Computed effects of substitutions in a minibinder against an AraC-type arabinose-binding/dimerisation domain

The binder covers a broad, mostly oily face of the target, an AraC-type arabinose-binding/dimerisation domain-containing protein from Bacteria. This face is rich in aromatic and aliphatic side chains supplied by strands, helices and the loops between them, with a few arginines and backbone groups offering polar contacts. Domains of this type occur in bacterial transcription regulators. Structures and binding effects alike were computed with a predictive model, and nothing was measured.

Target sequence: MAETQNDPLLPGYSFNAHLVTGLTPIEAQGYLDFFIDRPLGMKGYILNLTIRGEGVINNHGEQFVCRPGDMLLFPPGEIHHYGRHPDASEWYHQWVYFRPRAYWHEWLNWPTIFAQTGFFRPDEQWQARFGELFGQIVDAGQGRGAIPNCWR
Starting binder, 68 residues: MIRLTPEELSRIARELGFPSPEDLEIYLARRGIDVSSPGVASNSPERLEAFDRLLDLAAAVREGRPPR

Structure prediction before any mutation:
Amino acid sequence: MAETQNDPLLPGYSFNAHLVTGLTPIEAQGYLDFFIDRPLGMKGYILNLTIRGEGVINNHGEQFVCRPGDMLLFPPGEIHHYGRHPDASEWYHQWVYFRPRAYWHEWLNWPTIFAQTGFFRPDEQWQARFGELFGQIVDAGQGRGAIPNCWR
Amino acid sequence: MIRLTPEELSRIARELGFPSPEDLEIYLARRGIDVSSPGVASNSPERLEAFDRLLDLAAAVREGRPPR
């Protein structure tokens, strides 16, 4: 059934979400070493996981430093202003851009660090499991959740 | 390697909420231009199941209940 009504990007696609995912491996002075500045946010959600280094998030005069294991959830319209922490040599983070399905809504009301930015840092016992799942989301098909080793 | 015109980049960037076409271009380069190969790449049942499980696991851990 390849009908256009089954397009996962359209509203009403009930049990699937169309995910846009990636890994952003920021190195100091690299070509990705700039701040994201989206004062009106995005139309969808971004969920990210810091896996190496440190990022800094700014919002309404508040600042948060994210470290490996930290997950941030940016709902639609939330201010985006983030980049590599100036004192860190890198900031590697995996991320998922998505529009939610109805049955996810109870799972997307995370406690916030400021404004509407959600935050979750799992206990140490769970961090490997979150890393595995996030890796599967980002590198679907091959299951490669490992950080590229070409720079170590 | 797939090339997008500036108009296509701008349209897609607006649809996805990127702040600029340049942000989208950097994003596509990081993914090896997978987006242009298919609207289908994000329709993997494995990826969607993993995301669903991640959201459930986060809820379970926050609530102090066993994960499913």

In the starting model, the steady contacts all came from the binder's third helix. F51 sat among the target's L19, L47, V96, F98, W104 and I137, and L48 also lay on L19. L54, L55 and L57 covered a helical surface that included W104, W107, F130 and L133. D52 hydrogen-bonded to Y103 and W104, while R47 and R62 reached the target's backbone at I137 and N109. Each step below was compared with the parent, the best design up to that point.

Step 1 introduced G17R, and the predicted result was no shift in binding. Position 17 lies in a binder loop, and neither glycine nor arginine made a steady contact with the target. The pose moved, however: binder S20 came to rest on the target's I36, P21 on L32, and E22 formed a salt bridge with R38. The contacts do not explain why these additions brought no predicted gain. The parent remained the starting design.

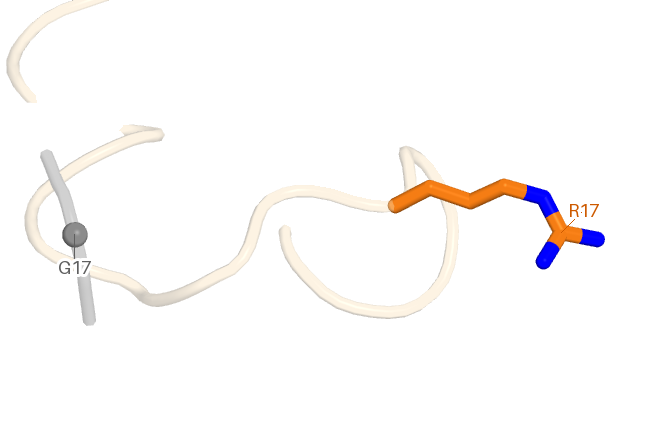
Close-up of G17R with the old binder laid onto the new pose, the old side chain in gray and the new one in orange; target residues would be blue, but none is close enough to be drawn. Here and below, any dashes link polar atoms that lie close in one sampled model; a bond that most other predictions lack is treated as absent in the text.

Step 2 tested F51W, whose predicted effect on binding was unfavorable. In the third helix, F51 had been surrounded by the target's L19, L47, V96, F98, W104 and I137. The tryptophan that replaced it could not be placed with confidence. Both side chains are aromatic, so the likelier problem was the greater bulk of tryptophan in an already occupied site. The parent was unchanged.

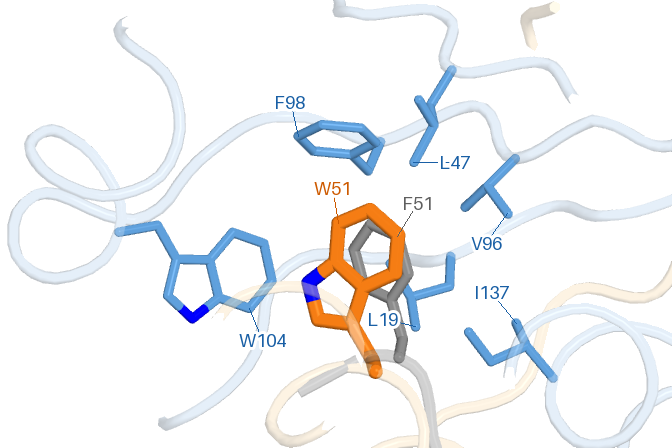
Close-up of F51W with target residues L19, L47, V96, F98, W104 and I137.

Step 3 carried P38L, and the model's verdict was an improved binder. P38, in a loop, had no steady partner, whereas L38 made light contact with the target's W95. The pose also shifted, bringing the binder's M1 against T24 and F34, with a hydrogen bond from the M1 backbone to T24. An oily leucine plausibly suits the neighborhood of a tryptophan, although the shift may have contributed as much. L38 was carried forward in the new parent.

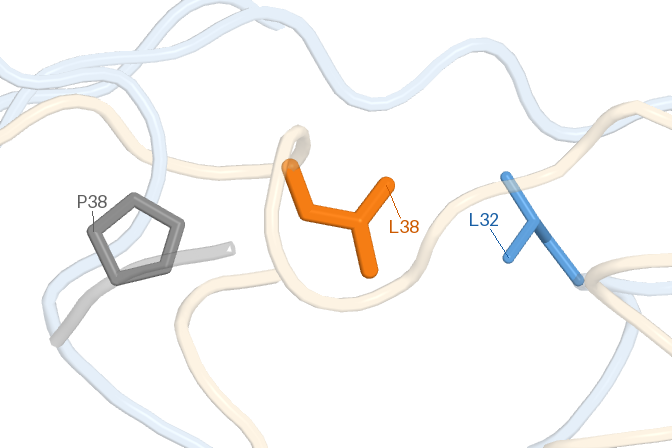
Close-up of P38L with the old binder laid onto the new pose, showing target residue L32.

Step 4 introduced L48E, with no predicted shift in binding. In the third helix, L48 had rested on the target's L19. E48 gave up that contact, formed a salt bridge with R101 and lay against W104. Nearby, D52 gained contact with W104, while V61 lost F130. The new pairing of opposite charges probably made up for the lost oily contact. The parent kept L48.

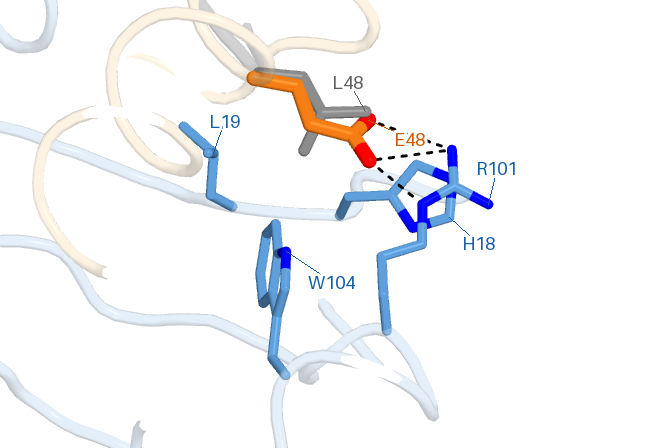
Close-up of L48E with target residues H18, L19, R101 and W104.

Step 5 combined L38P/L48N/D52N, and its predicted effect on binding was unfavorable. The first substitution restored the original proline, which now only grazed the target's G145, A146 and I147. N48 kept just a faint contact with L19. N52 retained the hydrogen bonds to Y103 and W104 and the contact with W107, but no longer lay against Y103. The pose shifted and M1 lost its contacts with T24 and F34. The loss of leucine at 38 fits the result of step 3, but the three changes were not separated. The parent was retained.

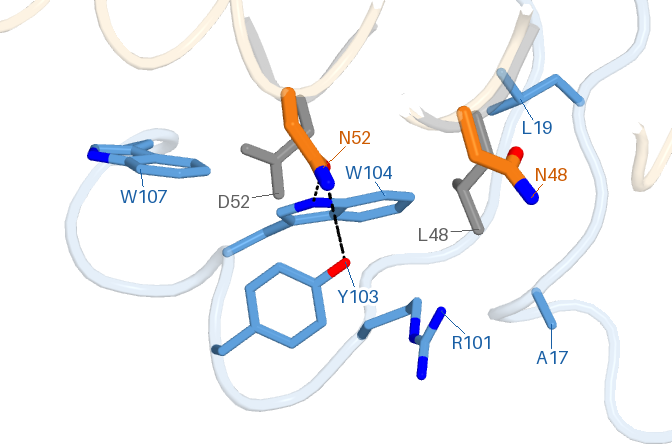
Close-up of D52N and L48N with target residues A17, L19, R101, Y103, W104 and W107.

Step 6 examined G39A, and the model's verdict was an equivalent binder. G39, in the loop beside L38, had lightly touched the target's V20, T21, G22 and W95. Alanine made no steady contact at all. Those glancing contacts therefore seemed to carry little predicted weight, and the parent stayed as it was.

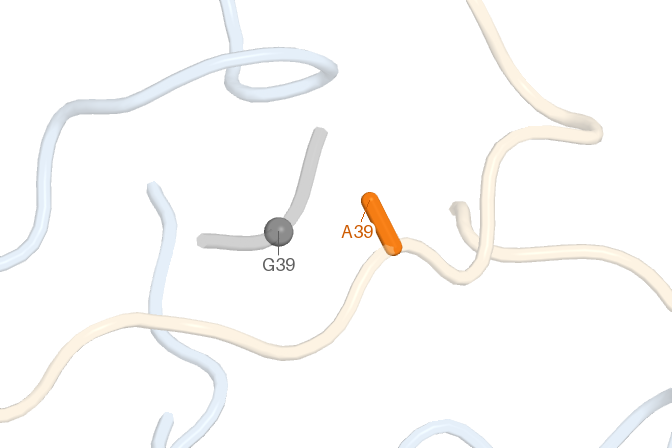
Close-up of G39A with the old binder laid onto the new pose; no target residue is close enough to be drawn.

Step 7 introduced I2S/V40A/A41R, and the prediction was a large decline in binding. In the parent, I2 sat against the target's M42, I46, W95 and Y97. V40, in the binder's strand, paired backbone to backbone with T21 and touched G141, and A41 lay lightly near A17, L19 and V20. None of the three replacements could be placed with confidence. Small, polar serine was probably a poor match for the oily site around I2, but the combination does not show which change did the most harm. The parent was unchanged.

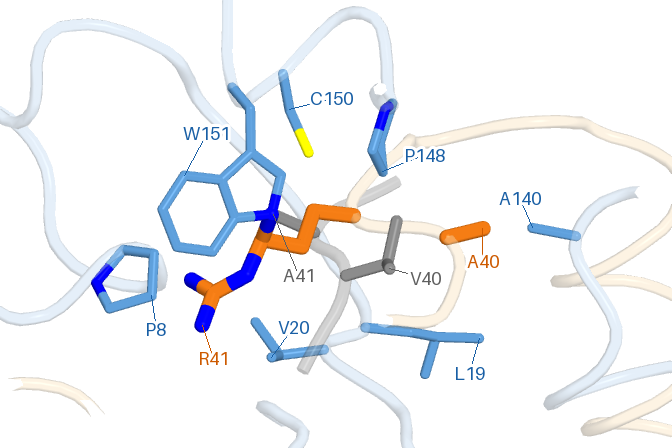
Close-up of A41R and V40A with target residues P8, L19, V20, A140, P148, C150 and W151.

Step 8 tested L4Q, whose predicted effect on binding was null. L4, near the start of the binder, had rested on the target's F34, and Q4 had no steady partner. The pose shifted, and M1 also lost its contacts with T24 and F34. That these losses cost nothing suggests that this end of the binder contributed little to predicted binding in that pose. The parent kept L4.

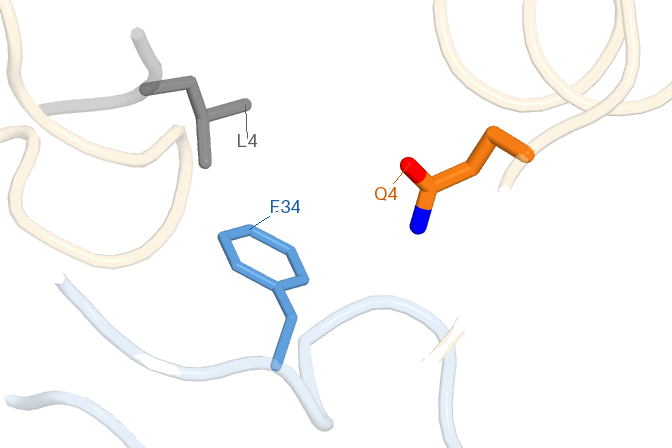
Close-up of L4Q with the old binder laid onto the new pose, showing target residue F34.

Step 9 carried T5I/L9Y/D52A, and the model's verdict was an equivalent binder. Positions 5 and 9 made no steady target contact before or after. D52 had hydrogen-bonded to Y103 and W104; A52 lost those bonds and lay against W104 and W107 instead. As the pose shifted, I2 exchanged W95 for F34, A50 gained I137, and M1 lost backbone hydrogen bonds to T24 and W95. New apolar contacts may have offset the lost polar ones, though the three changes were tested only together. The parent was retained.

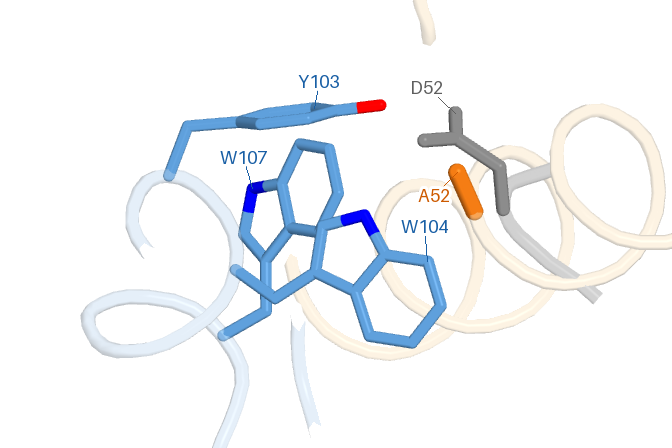
Close-up of D52A with target residues Y103, W104 and W107.

Step 10 introduced I2L, with no predicted shift in binding. Like isoleucine, L2 sat against the target's M42, I46, W95 and Y97. It also touched R38, to which its backbone made a hydrogen bond. The two side chains are similar in size and equally oily, which probably accounts for the tie. The parent kept I2.

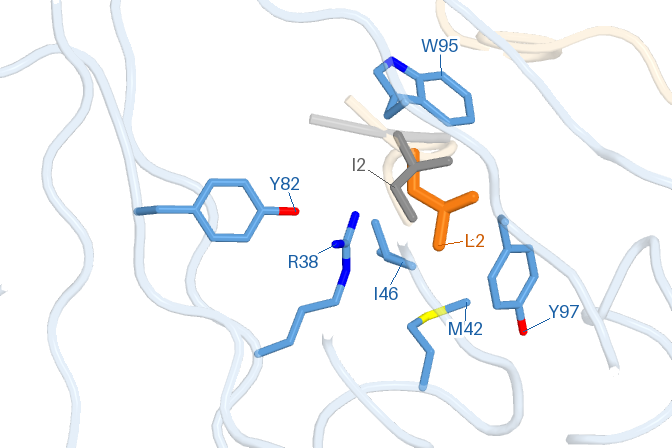
Close-up of I2L with target residues R38, M42, I46, Y82, W95 and Y97.

Step 11 tested R3P, whose predicted effect on binding was null. Both R3 and P3 made only slight contact with the target's R38. Elsewhere, M1 lost a backbone hydrogen bond to W95 and I2 lost its contact with the same residue. Arginine had little to gain beside another positive charge, so its removal plausibly cost little. The parent was unchanged.

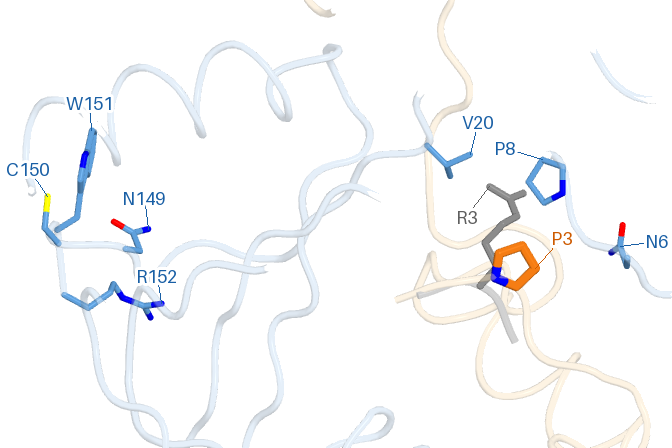
Close-up of R3P with target residues N6, P8, V20, N149, C150, W151 and R152.

Step 12 carried F51L, and the model's verdict was an improved binder. L51 kept the target's V96, F98, W104 and I137 but gave up L19 and L47. Around it, A50 gained Q136 and I137, D52 gained W104, and L54 lost I137. Together with the result for tryptophan, this suggests that the site prefers a smaller oily side chain. L51 joined L38 in the new parent.

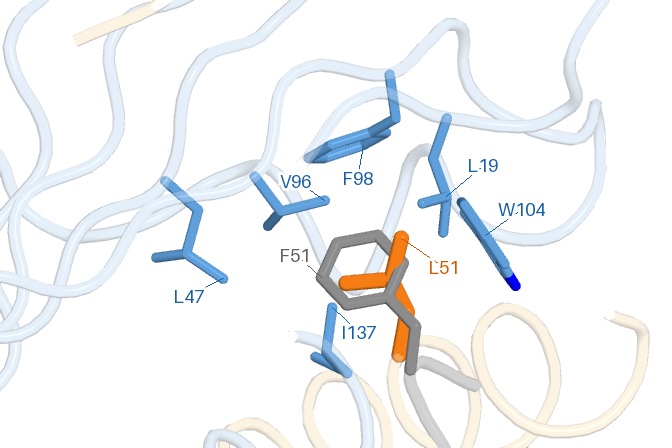
Close-up of F51L with target residues L19, L47, V96, F98, W104 and I137.

Step 13 introduced I2V, with no predicted shift in binding. In this parent, I2 touched the target's V20, M42, W95 and Y97. V2 exchanged V20 for I46, kept the other three, and added a backbone hydrogen bond to R38. The slightly smaller side chain was still oily, which probably sufficed. The parent kept I2.

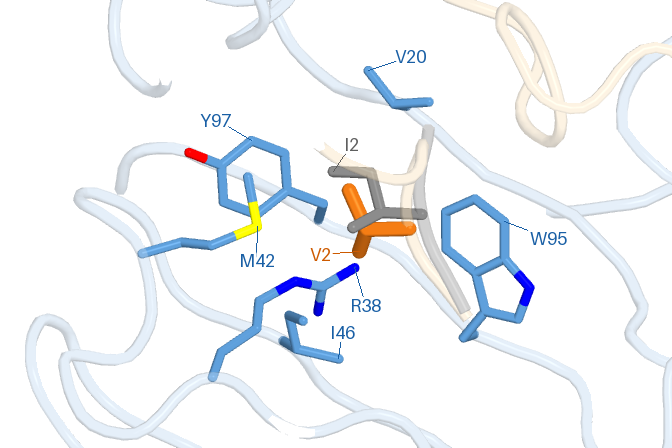
Close-up of I2V with target residues V20, R38, M42, I46, W95 and Y97.

Step 14 tested E22Q, whose predicted effect on binding was null. Position 22, in the second helix, had no steady target contact with either side chain. M1 lost T24 and I2 lost W95, again without predicted cost. The parent kept E22.

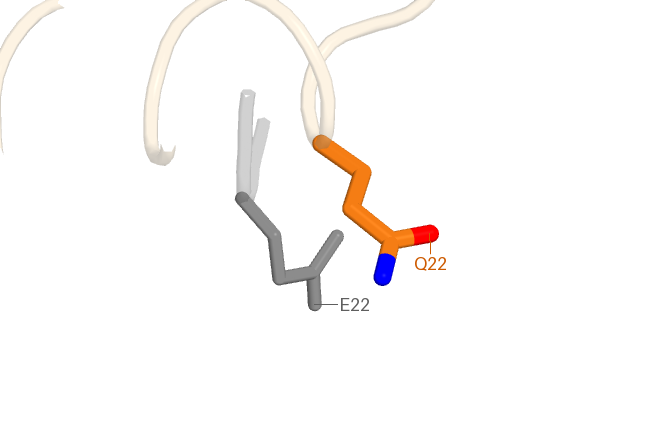
Close-up of E22Q; no target residue is close enough to be drawn.

Step 15 combined S10A/E22Q/S37A, and the model's verdict was an improved binder. A10, in the first helix, now met the target's Y31, where S10 had met nothing. Q22 hydrogen-bonded to R38 and lay against W95, while position 37 remained without contact. The pose shifted: E7 reached Y31, A13 reached F34, and R14 hydrogen-bonded to the backbone of Y31, while M1 left T24, F34 and I36. Since E22Q alone had changed nothing in the same parent, the gain needed at least one of the other substitutions, but which one is unresolved. All three were carried forward.

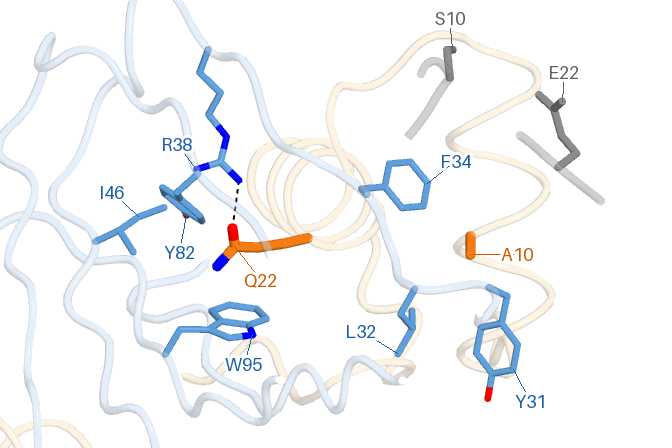
Close-up of E22Q and S10A with the old binder laid onto the new pose, showing target residues Y31, L32, F34, R38, I46, Y82 and W95.

Step 16 introduced A10D, and the prediction was a decline in binding. D10 lost the contact with the target's Y31, and the pose shifted. E7 and R14 also lost Y31, and A13 lost F34; new contacts from I2 to M42 and from R47 to T21 did not compensate. A charged side chain was probably less suited than alanine to this aromatic neighbor. The parent kept A10.

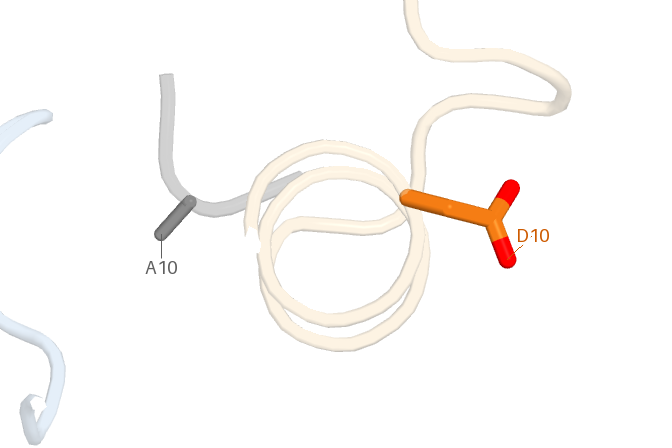
Close-up of A10D with the old binder laid onto the new pose; no target residue is close enough to be drawn.

Step 17 tested E7G/S20Q/S42M, whose predicted effect on binding was strongly unfavorable. G7 lost the target's Y31. Q20 lost F34, I36 and the hydrogen bond to R38 that S20 had made. S42 had paired backbone to backbone with L19, which M42 only grazed. The first helix also lost its remaining contacts with Y31 and F34, while L38 gained W151 and L57 gained L133. Glycine has no side chain with which to replace glutamate's contact, but the shares of the three changes cannot be separated. The parent was retained.

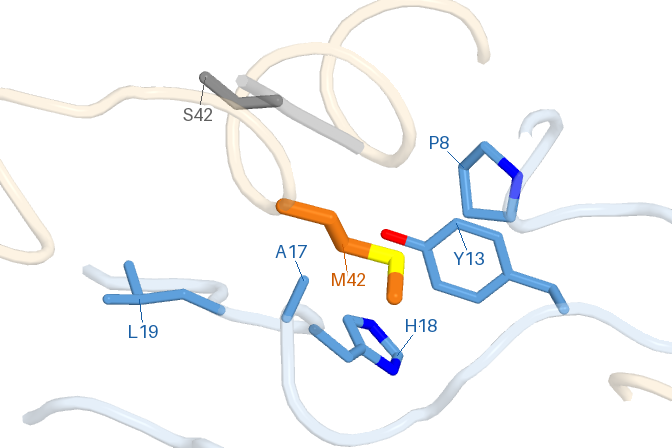
Close-up of S42M with the old binder laid onto the new pose, showing target residues P8, Y13, A17, H18 and L19.

The best design was therefore the parent from step 15, which carried P38L, F51L, S10A, E22Q and S37A. It was predicted to bind far better than the starting design, with a confidently modelled interface.

Final binder: MIRLTPEELARIARELGFPSPQDLEIYLARRGIDVSALGVASNSPERLEALDRLLDLAAAVREGRPPR

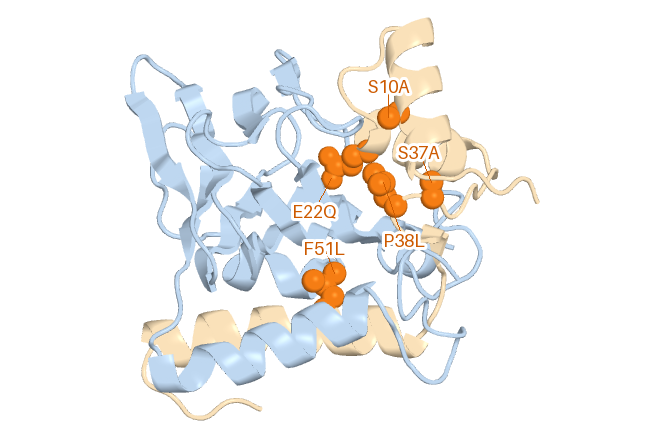
The whole final complex, with the target in pale blue, the binder in pale orange, and the side chains that differ from the start as orange spheres.

Overall, the predictions favor a binder that lays an oily third helix across this target and supports it with contacts from the first two helices and the strand. Position 51 calls for a compact oily side chain against V96, F98, W104 and I137: leucine was preferred to phenylalanine, and tryptophan was disfavored. Around it, L54, L55 and L57 cover the surface that includes W104, W107, F130 and L133, although these leucines were never varied. Position 48 was more tolerant, since glutamate near R101 matched leucine. The role of D52 is less certain, because alanine there was tolerated within a combination despite losing the hydrogen bonds to Y103 and W104.

At position 38, the predictions favor leucine over proline, near W95 and L32. At position 10, alanine beside Y31 was preferred to aspartate; its advantage over serine was seen only in a combination. Glutamine at 22 can engage R38 and W95, but gave no benefit alone. The contacts of E7 and S20, and the strand pairing of V40 and S42 with T21 and L19, seem worth keeping, although the evidence comes from combined substitutions. Position 2 accepted isoleucine, leucine or valine, while serine appeared only in a damaging combination. In the final model I26, not I2, fills the site around M42, W95 and Y97.

The predictions advise against excess bulk at 51 and a negative charge at 10, and urge caution with changes that may disturb the strand. R30 and R53 lie close to the target's R99 and R129, where like charges may be unhelpful, but neither position was tested.